Side-chain changes in a minibinder against an ECF sigma factor

The starting design is a helical minibinder of 64 residues that lays its first two helices against a mostly helical surface of its target, an ECF-subfamily RNA polymerase sigma-70 factor from a Clostridiales bacterium. Nothing here has been tested at the bench; the structures and all effects on binding are computed predictions.

Target sequence: MFQAEIRRIEKLLYRIAWSYMGSNADVEDAVQDALIKAWEKRESLRDLKQFRPWMSRILTNQCKDLLRKRKKWNFCPLEEAAAQEANAPEPDAPVLEAVSKLKPELSLLITLHYVDGYSIQDLANTLGIPESTVKTRMRSARKQIGKALLVELEEEAE

Starting binder: MDNRFLIMTTVIQAIVNAEFPYKDKIRILEFLLKYAKNEEIKEMIIEFLELFEEKEKEEEEEKQ

Predicted complex (target, then binder):
Amino acid sequence: MFQAEIRRIEKLLYRIAWSYMGSNADVEDAVQDALIKAWEKRESLRDLKQFRPWMSRILTNQCKDLLRKRKKWNFCPLEEAAAQEANAPEPDAPVLEAVSKLKPELSLLITLHYVDGYSIQDLANTLGIPESTVKTRMRSARKQIGKALLVELEEEAE
Amino acid sequence: MDNRFLIMTTVIQAIVNAEFPYKDKIRILEFLLKYAKNEEIKEMIIEFLELFEEKEKEEEEEKQ
Repeated sequence: MFQAEIRRIEKLLYRIAWSYMGSNADVEDAVQDALIKAWEKRESLRDLKQFRPWMSRILTNQCKDLLRKRKKWNFCPLEEAAAQEANAPEPDAPVLEAVSKLKPELSLLITLHYVDGYSIQDLANTLGIPESTVKTRMRSARKQIGKALLVELEEEAE
Repeated sequence: MDNRFLIMTTVIQAIVNAEFPYKDKIRILEFLLKYAKNEEIKEMIIEFLELFEEKEKEEEEEKQ
């Protein structure tokens, strides 16, 4: 039952982790840590219909904790940038850069809404924020993406 | 990971639903088409381009 439910939402879990983390290794760590914590807390889940928002909240909290620990330890930005450069840029680098400028909360919202069909209400419940905040963040995310891409295309045109 | 496909789909939908003039949406979608490798993504972009080009043309006619 628990493993079957995890398998059903596996893509959601990685989408959440990827919106917060900057590398495949960190994504895997965040998901694994969240799964361990979910297993420890599994008896607190009383309604299986709540599995997705319950698991999403656990993972989001783990991602935020991991990011907070990173900032607290203040690891070298140059060393992290060098690791990013070791991964060759993808052919769609301008698109990735536009999305990477978004706060993780914004990129997660637009992905879940437009790709996975989550309603505004589903997003609010999953993330623990008011629906009005979801709507405002969606509008801001769309505007930020459009502005970033207009800059990129103007730089290419010269 | 299939994040590149999801990112492109998300970005296209964000542009389609953003509050920008159709002219700007068309420019952005044409830019995105240069980087699309997936045929489904290309078809999606082309369909929106045709839609927004028609919408821009209708706006010009209404001004006449």

Binder helix 1 runs over the target's Val95, Leu96, Ile110 and Tyr114 toward Arg142. The following loop sets Phe20 against the target's Gly146, and helix 2 returns along Leu149, Leu150 and Leu153, with salt bridges at the rim. Throughout, residues numbered up to 64 are the binder's, and higher numbers are the target's.

The first design changes Met8 to Trp, Val11 to Tyr and Ala14 to Gln, all in helix 1. Met8 and Val11 rest on Val95, and Ala14 on Arg142. Predicted binding is greatly reduced, and the binder has no reliable placement. Three larger side chains on one face probably hold the helix off the target.

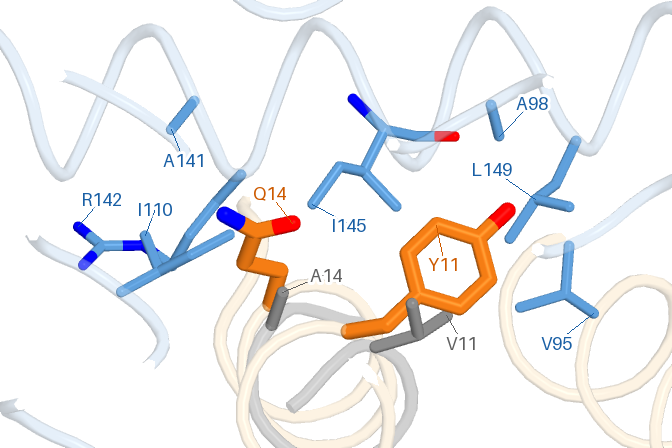
Val11 to Tyr and Ala14 to Gln, laid onto the earlier pose near Val95 and Arg142, with old side chains gray, new ones orange and target residues blue. Dashes in these pictures mark polar contacts in a single prediction; the text goes by what most predictions agree on, which may be fewer bonds.

Next come Ile15 to Glu, Ala18 to Val and Lys37 to Pro. Ile15 lies against Ile145 and Leu149, while the loop residues Ala18 and Lys37 touch Arg142 and Pro91, respectively. The set is predicted to be highly deleterious. No convincing complex forms, plausibly because the glutamate puts a charge against two hydrocarbon side chains.

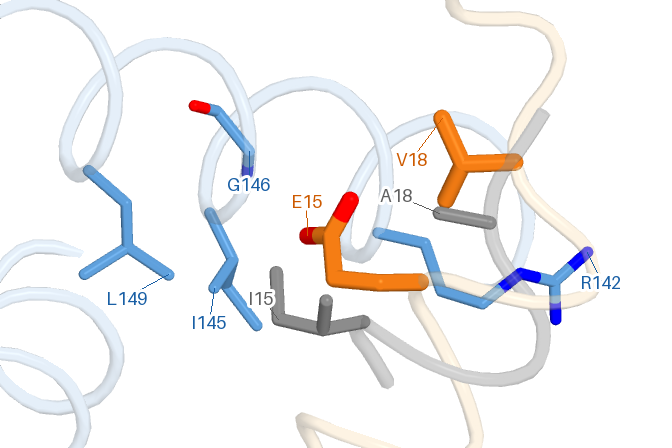
Ile15 to Glu and Ala18 to Val, with the target's Arg142, Ile145 and Leu149.

Thr10 contacts Ile110, and Ala14 and Ala18 both meet Arg142. Changing Thr10 to Phe, Ala14 to Gly and Ala18 to Lys is predicted to diminish binding sharply. The pose is uncertain, and each change is suspect: the ring may crowd Ile110, glycine tends to loosen a helix, and lysine could repel Arg142.

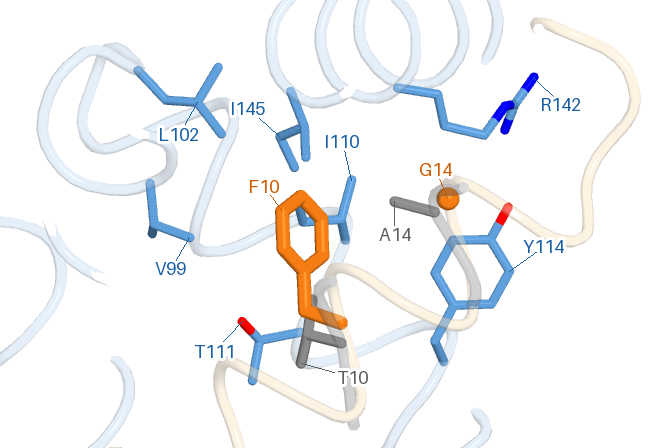
Thr10 to Phe and Ala14 to Gly, overlaid on the earlier pose beside Ile110, Tyr114 and Arg142.

Another design takes Leu6 to Tyr, Ile7 to Phe and Phe20 to Gly. Leu6 sits on Val115, Ile7 on Leu96, and Phe20 across Lys143, Gly146, Lys147 and Leu150. This is predicted to be very harmful, and no dependable pose emerges. A glycine in a helix, like Gly146, leaves a hollow that a ring can cover, so losing Phe20 is a likely cost.

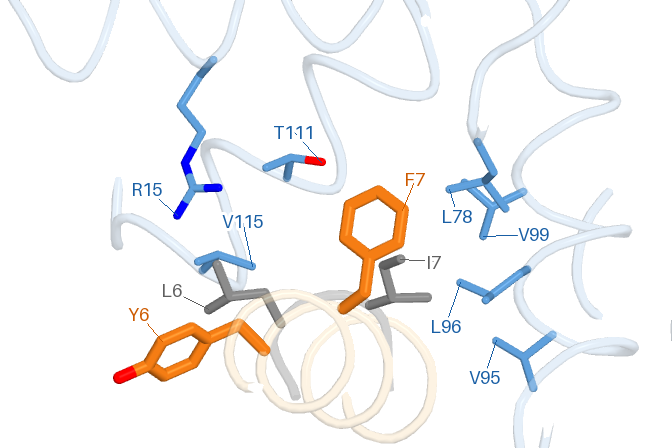
Ile7 to Phe and Leu6 to Tyr, near the target's Leu96, Val99 and Val115.

Thr10 to Leu, Gln13 to Val and Phe20 to Ala replace the residues touching Ile110, Tyr114 and the Gly146 patch, respectively. Predicted binding is much reduced. The new contacts cannot be read with confidence. The missing ring may again matter, although the helix 1 changes could contribute.

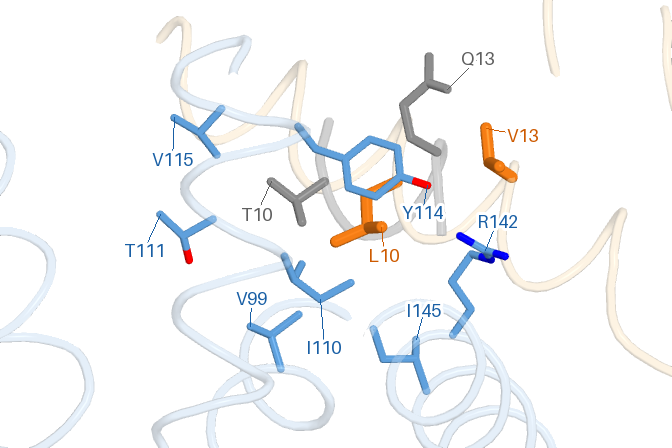
Thr10 to Leu and Gln13 to Val, with the target's Ile110 and Tyr114.

Ile15 to Leu comes with Glu19 to Asp and Leu32 to Arg. Ile15 meets Ile145 and Leu149, Glu19 in the loop only grazes Arg139, and Leu32 in helix 2 leans on Leu149. The combination is predicted to be strongly deleterious, leaving the docking unresolved. Two changes are conservative, so suspicion falls on the arginine, a charge in hydrophobic surroundings.

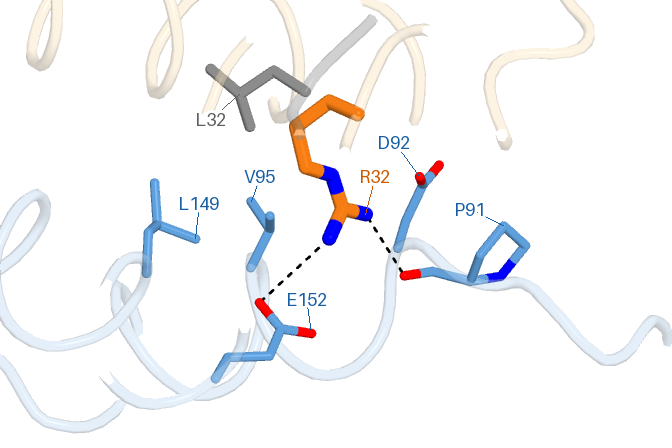
Leu32 to Arg, near the target's Val95 and Leu149.

Ile7 covers Leu96, and Lys34 in helix 2 pairs with Glu156. With Ile7 to Arg and Lys34 to Glu, predicted binding is severely reduced. The binder finds no settled position, perhaps because one change puts charge on a nonpolar patch while the other turns attraction into repulsion.

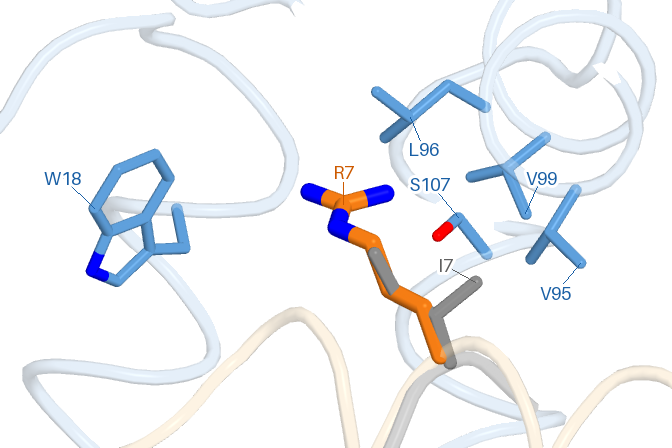
Ile7 to Arg, among the target's Val95, Leu96 and Val99.

The next changes are Leu6 to Tyr, Ala14 to Glu and Arg27 to Tyr. Leu6 touches Val115, Ala14 touches Arg142, and Arg27 lies along Leu153 while pairing with Glu154. Together they are predicted to diminish binding greatly, with no trustworthy pose. Tyrosine cannot keep the salt bridge, and position 14 may be too enclosed for glutamate, even with Arg142 nearby.

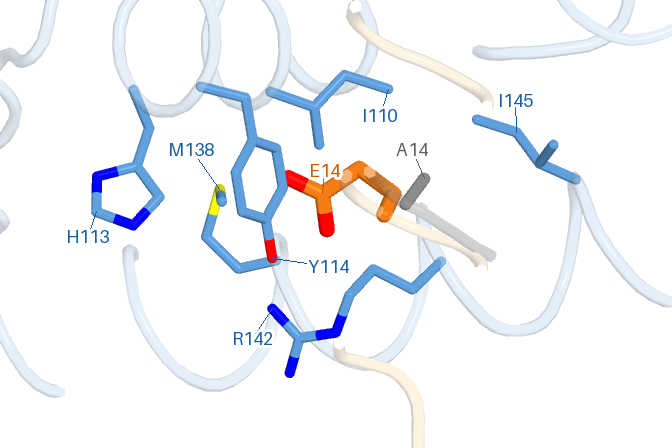
Ala14 to Glu, laid onto the earlier pose among Ile110, Tyr114, Arg142 and Ile145.

At the end of helix 2, Tyr35 rests on Pro91, Asp92 and Pro94 and hydrogen-bonds to Glu156, while Lys37 touches Pro91. Changing Tyr35 to Arg and Lys37 to Gln is predicted to be beneficial, and this replaces the start as the best design so far. Both new residues contact Pro91, and Arg35 forms a salt bridge with Glu156. Leu32 shifts from Leu149 to Val95, Ile7 gains Val99, and Phe31 loses Pro94 and Glu156. Arginine plausibly suits this acidic rim, though neither change is tested alone.

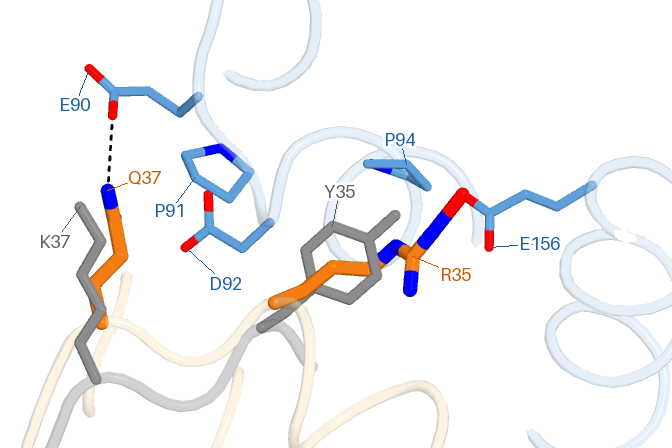
Tyr35 to Arg and Lys37 to Gln, with the target's Pro91, Asp92 and Glu156.

On that background, Gln13 to Asp and Ala14 to Val alter the residues facing Tyr114 and Arg142, respectively. Predicted binding is reduced. Asp13 still touches Tyr114, and Val14 reaches Ile110, Tyr114, Arg142 and Ile145, but Thr10 loses Ile110, Ile15 loses Ile145 and Asn17 loses Tyr114. Those losses may outweigh the gains, and aspartate is also a poor helix former.

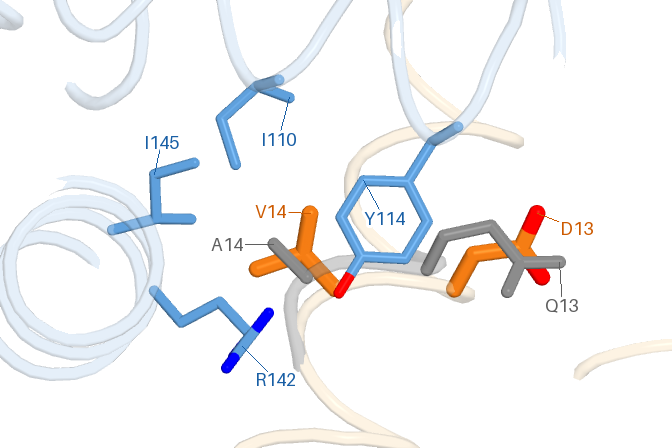
Ala14 to Val and Gln13 to Asp, beside the target's Ile110, Tyr114, Arg142 and Ile145.

Ala14 to Val is then combined with Met1 to Ser and Asn17 to Glu. Ala14 touches Arg142, Met1 has no lasting contact, and Asn17 lies on Tyr114 with a backbone hydrogen bond to Arg142. These changes are predicted to boost binding, and all three are kept. Val14 fills the same pocket, while Glu17 hydrogen-bonds to Tyr114 and forms a salt bridge with Arg142. Thr10 moves from Ile110 to Tyr114, Arg4 pairs with Glu85, and Ile7 leaves Val99. Since valine appears in both this design and the preceding one, the difference probably lies in gaining Glu17 or retaining Gln13.

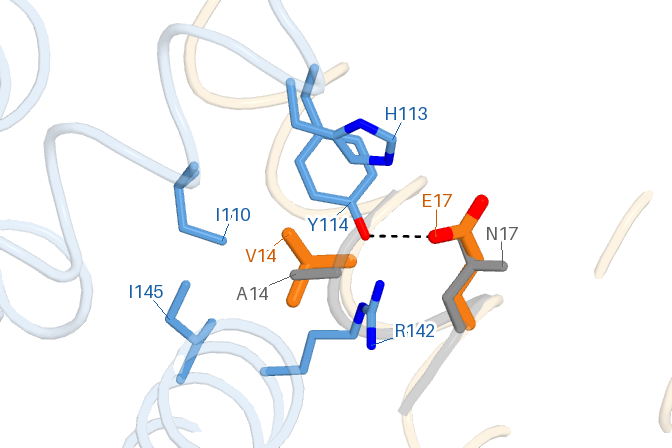
Ala14 to Val and Asn17 to Glu, with the target's Ile110, Tyr114 and Arg142.

From there, a design changes Val14 to Trp, Phe20 to Asp and Phe31 to Met. Val14 occupies the pocket by Ile110, Phe20 covers Gly146, and Phe31 touches Pro94, Glu152 and Leu153. The result is predicted to be very harmful, and the binder cannot be placed reliably. Tryptophan is probably too big for the pocket, and aspartate a poor substitute for a nonpolar ring.

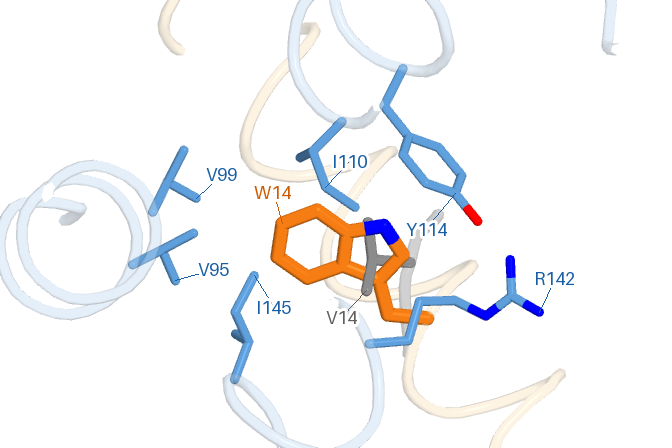
Val14 to Trp, among the target's Ile110, Tyr114, Arg142 and Ile145.

Ile15 touches Leu149, Asp24 touches Leu150, and Ile28 meets both leucines and Gly146. After Ile15 to Ser, Asp24 to Ala and Ile28 to His, predicted binding is greatly reduced. There is no clear pose to inspect, but trading two isoleucines for polar residues likely strips the leucines of their hydrophobic partners.

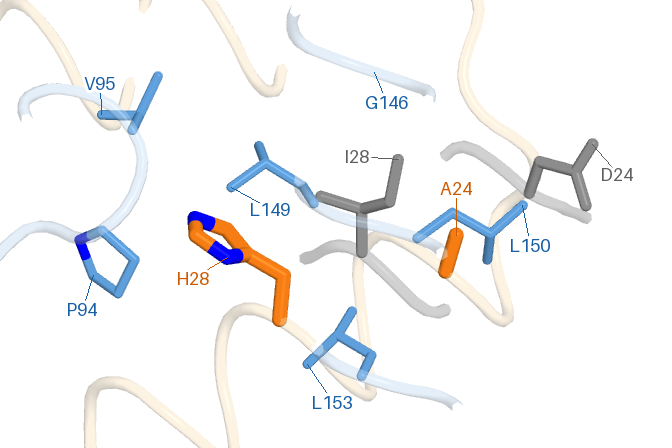
Ile28 to His and Asp24 to Ala, near the target's Gly146, Leu149 and Leu150.

Leu6 to Ile, Ile28 to Asp and Leu32 to His change the residues on Val115, the Leu149 and Leu150 pair, and Val95, respectively. They are predicted to be highly deleterious, and no credible arrangement results. Burying aspartate at position 28 seems the likeliest problem, with histidine perhaps adding to it.

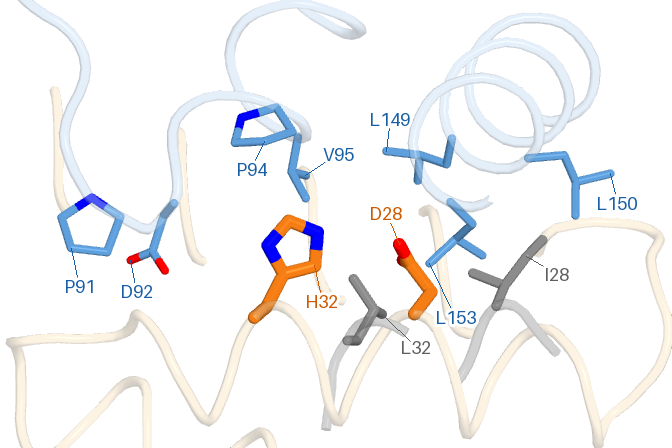
Ile28 to Asp and Leu32 to His, with the target's Val95, Leu149 and Leu150.

Asn3 contacts Ala81, Val14 sits in its pocket, and Gln37 contacts Pro91. Changing Asn3 to Arg, Val14 to Pro and Gln37 to Tyr is predicted to diminish binding. Pro14 keeps valine's partners, but Arg3 makes no steady contact, Tyr37 merely brushes Asp92, and Thr10 loses Tyr114. A few contacts appear elsewhere, including Phe31 with Leu149. Proline may fit the pocket yet strain the helix, since it cannot donate a backbone hydrogen bond.

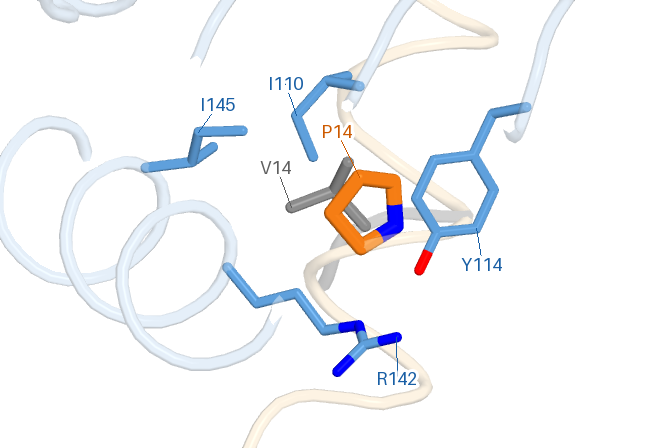
Val14 to Pro, beside the target's Ile110, Tyr114, Arg142 and Ile145.

Next are Thr9 to Arg, Ala18 to Met and Lys55 to Leu. Ala18 touches Arg142, whereas Thr9 in helix 1 and Lys55 in helix 3 have no regular partner on the target. Predicted binding is improved, and all three carry forward. Met18 now lies on Gly146, Arg9 and Leu55 stay off the interface, Ile15 loosens from Leu149, and Phe20 loses Lys147. Methionine may help cover the glycine hollow, or the other changes may steady the binder's helices; the contacts do not settle it.

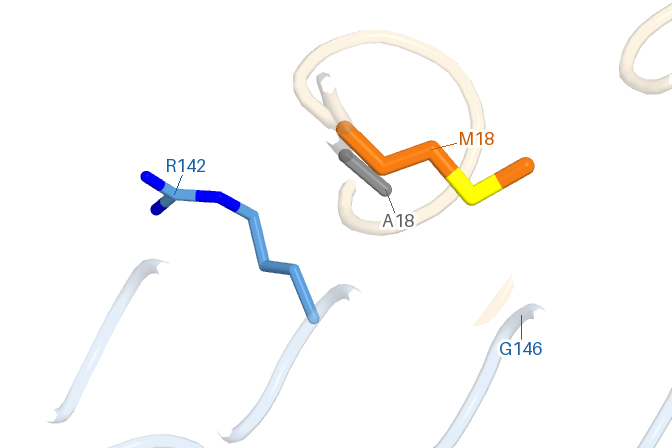
Ala18 to Met, with the target's Arg142 and Gly146.

In the best design so far, Ile15 only skims Leu149, Arg35 rests on Pro91 and Asp92 while pairing with Glu156, and Gln37 touches Pro91. Ile15 to Leu, Arg35 to Gly and Gln37 to Asn are together predicted to be very harmful. None of the new residues holds a contact, and Arg4 leaves Leu96, although Phe31 picks up Pro94 and Glu156. The lost salt bridge and a more flexible helix end are plausible causes.

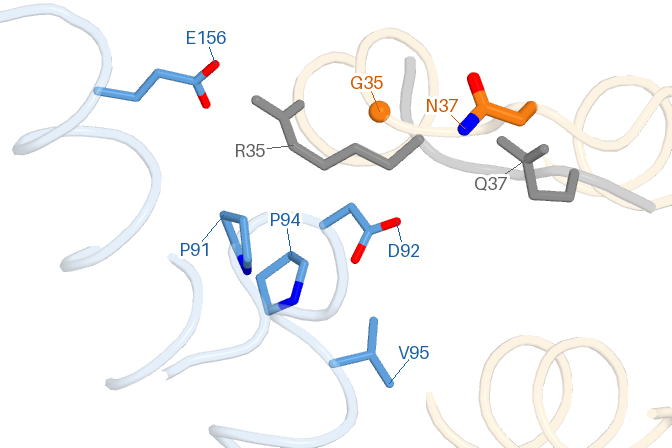
Arg35 to Gly and Gln37 to Asn, near the target's Pro91, Asp92 and Glu156.

The best design overall carries Met1 to Ser, Thr9 to Arg, Ala14 to Val, Asn17 to Glu, Ala18 to Met, Tyr35 to Arg, Lys37 to Gln and Lys55 to Leu. Its predicted binding is greatly improved over the start, and its interface is modelled with confidence.

Final binder: SDNRFLIMRTVIQVIVEMEFPYKDKIRILEFLLKRAQNEEIKEMIIEFLELFEELEKEEEEEKQ

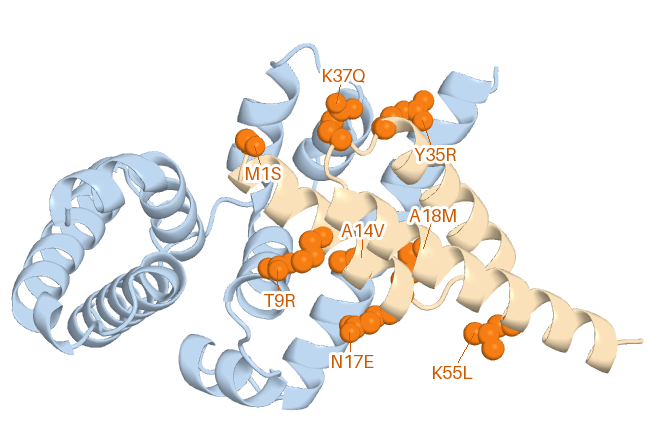
The whole final complex, with the target pale blue, the binder pale orange and side chains that differ from the start as orange spheres.

Against this target, the predictions favor a hydrophobic center bordered by matched charges. The binder's Ile7, Met8 and Leu32 cover the target's Val95 and Leu96, while Met18, Phe20, Ile28 and Phe31 cover the helix face from Gly146 to Leu153. Position 14 suits a compact nonpolar residue such as valine, set against Tyr114, Arg142 and Ile145. The target's basic side favors acids, with Glu17 engaging Arg142 and Tyr114, and Glu19 pairing with Arg139. Its acidic side favors arginines, with Arg4, Arg27 and Arg35 meeting Asp92, Glu154 and Glu156, respectively.

The predictions disfavor large rings on the contact face of helix 1, glycine or proline at position 14, loss of the ring at 20, and polar or charged residues at 7, 15, 28 and 32. Designs that give up the positive charge at 27, 34 or 35 also fare poorly. Because the changes always come in groups, each of these preferences is an inference from the pattern across designs.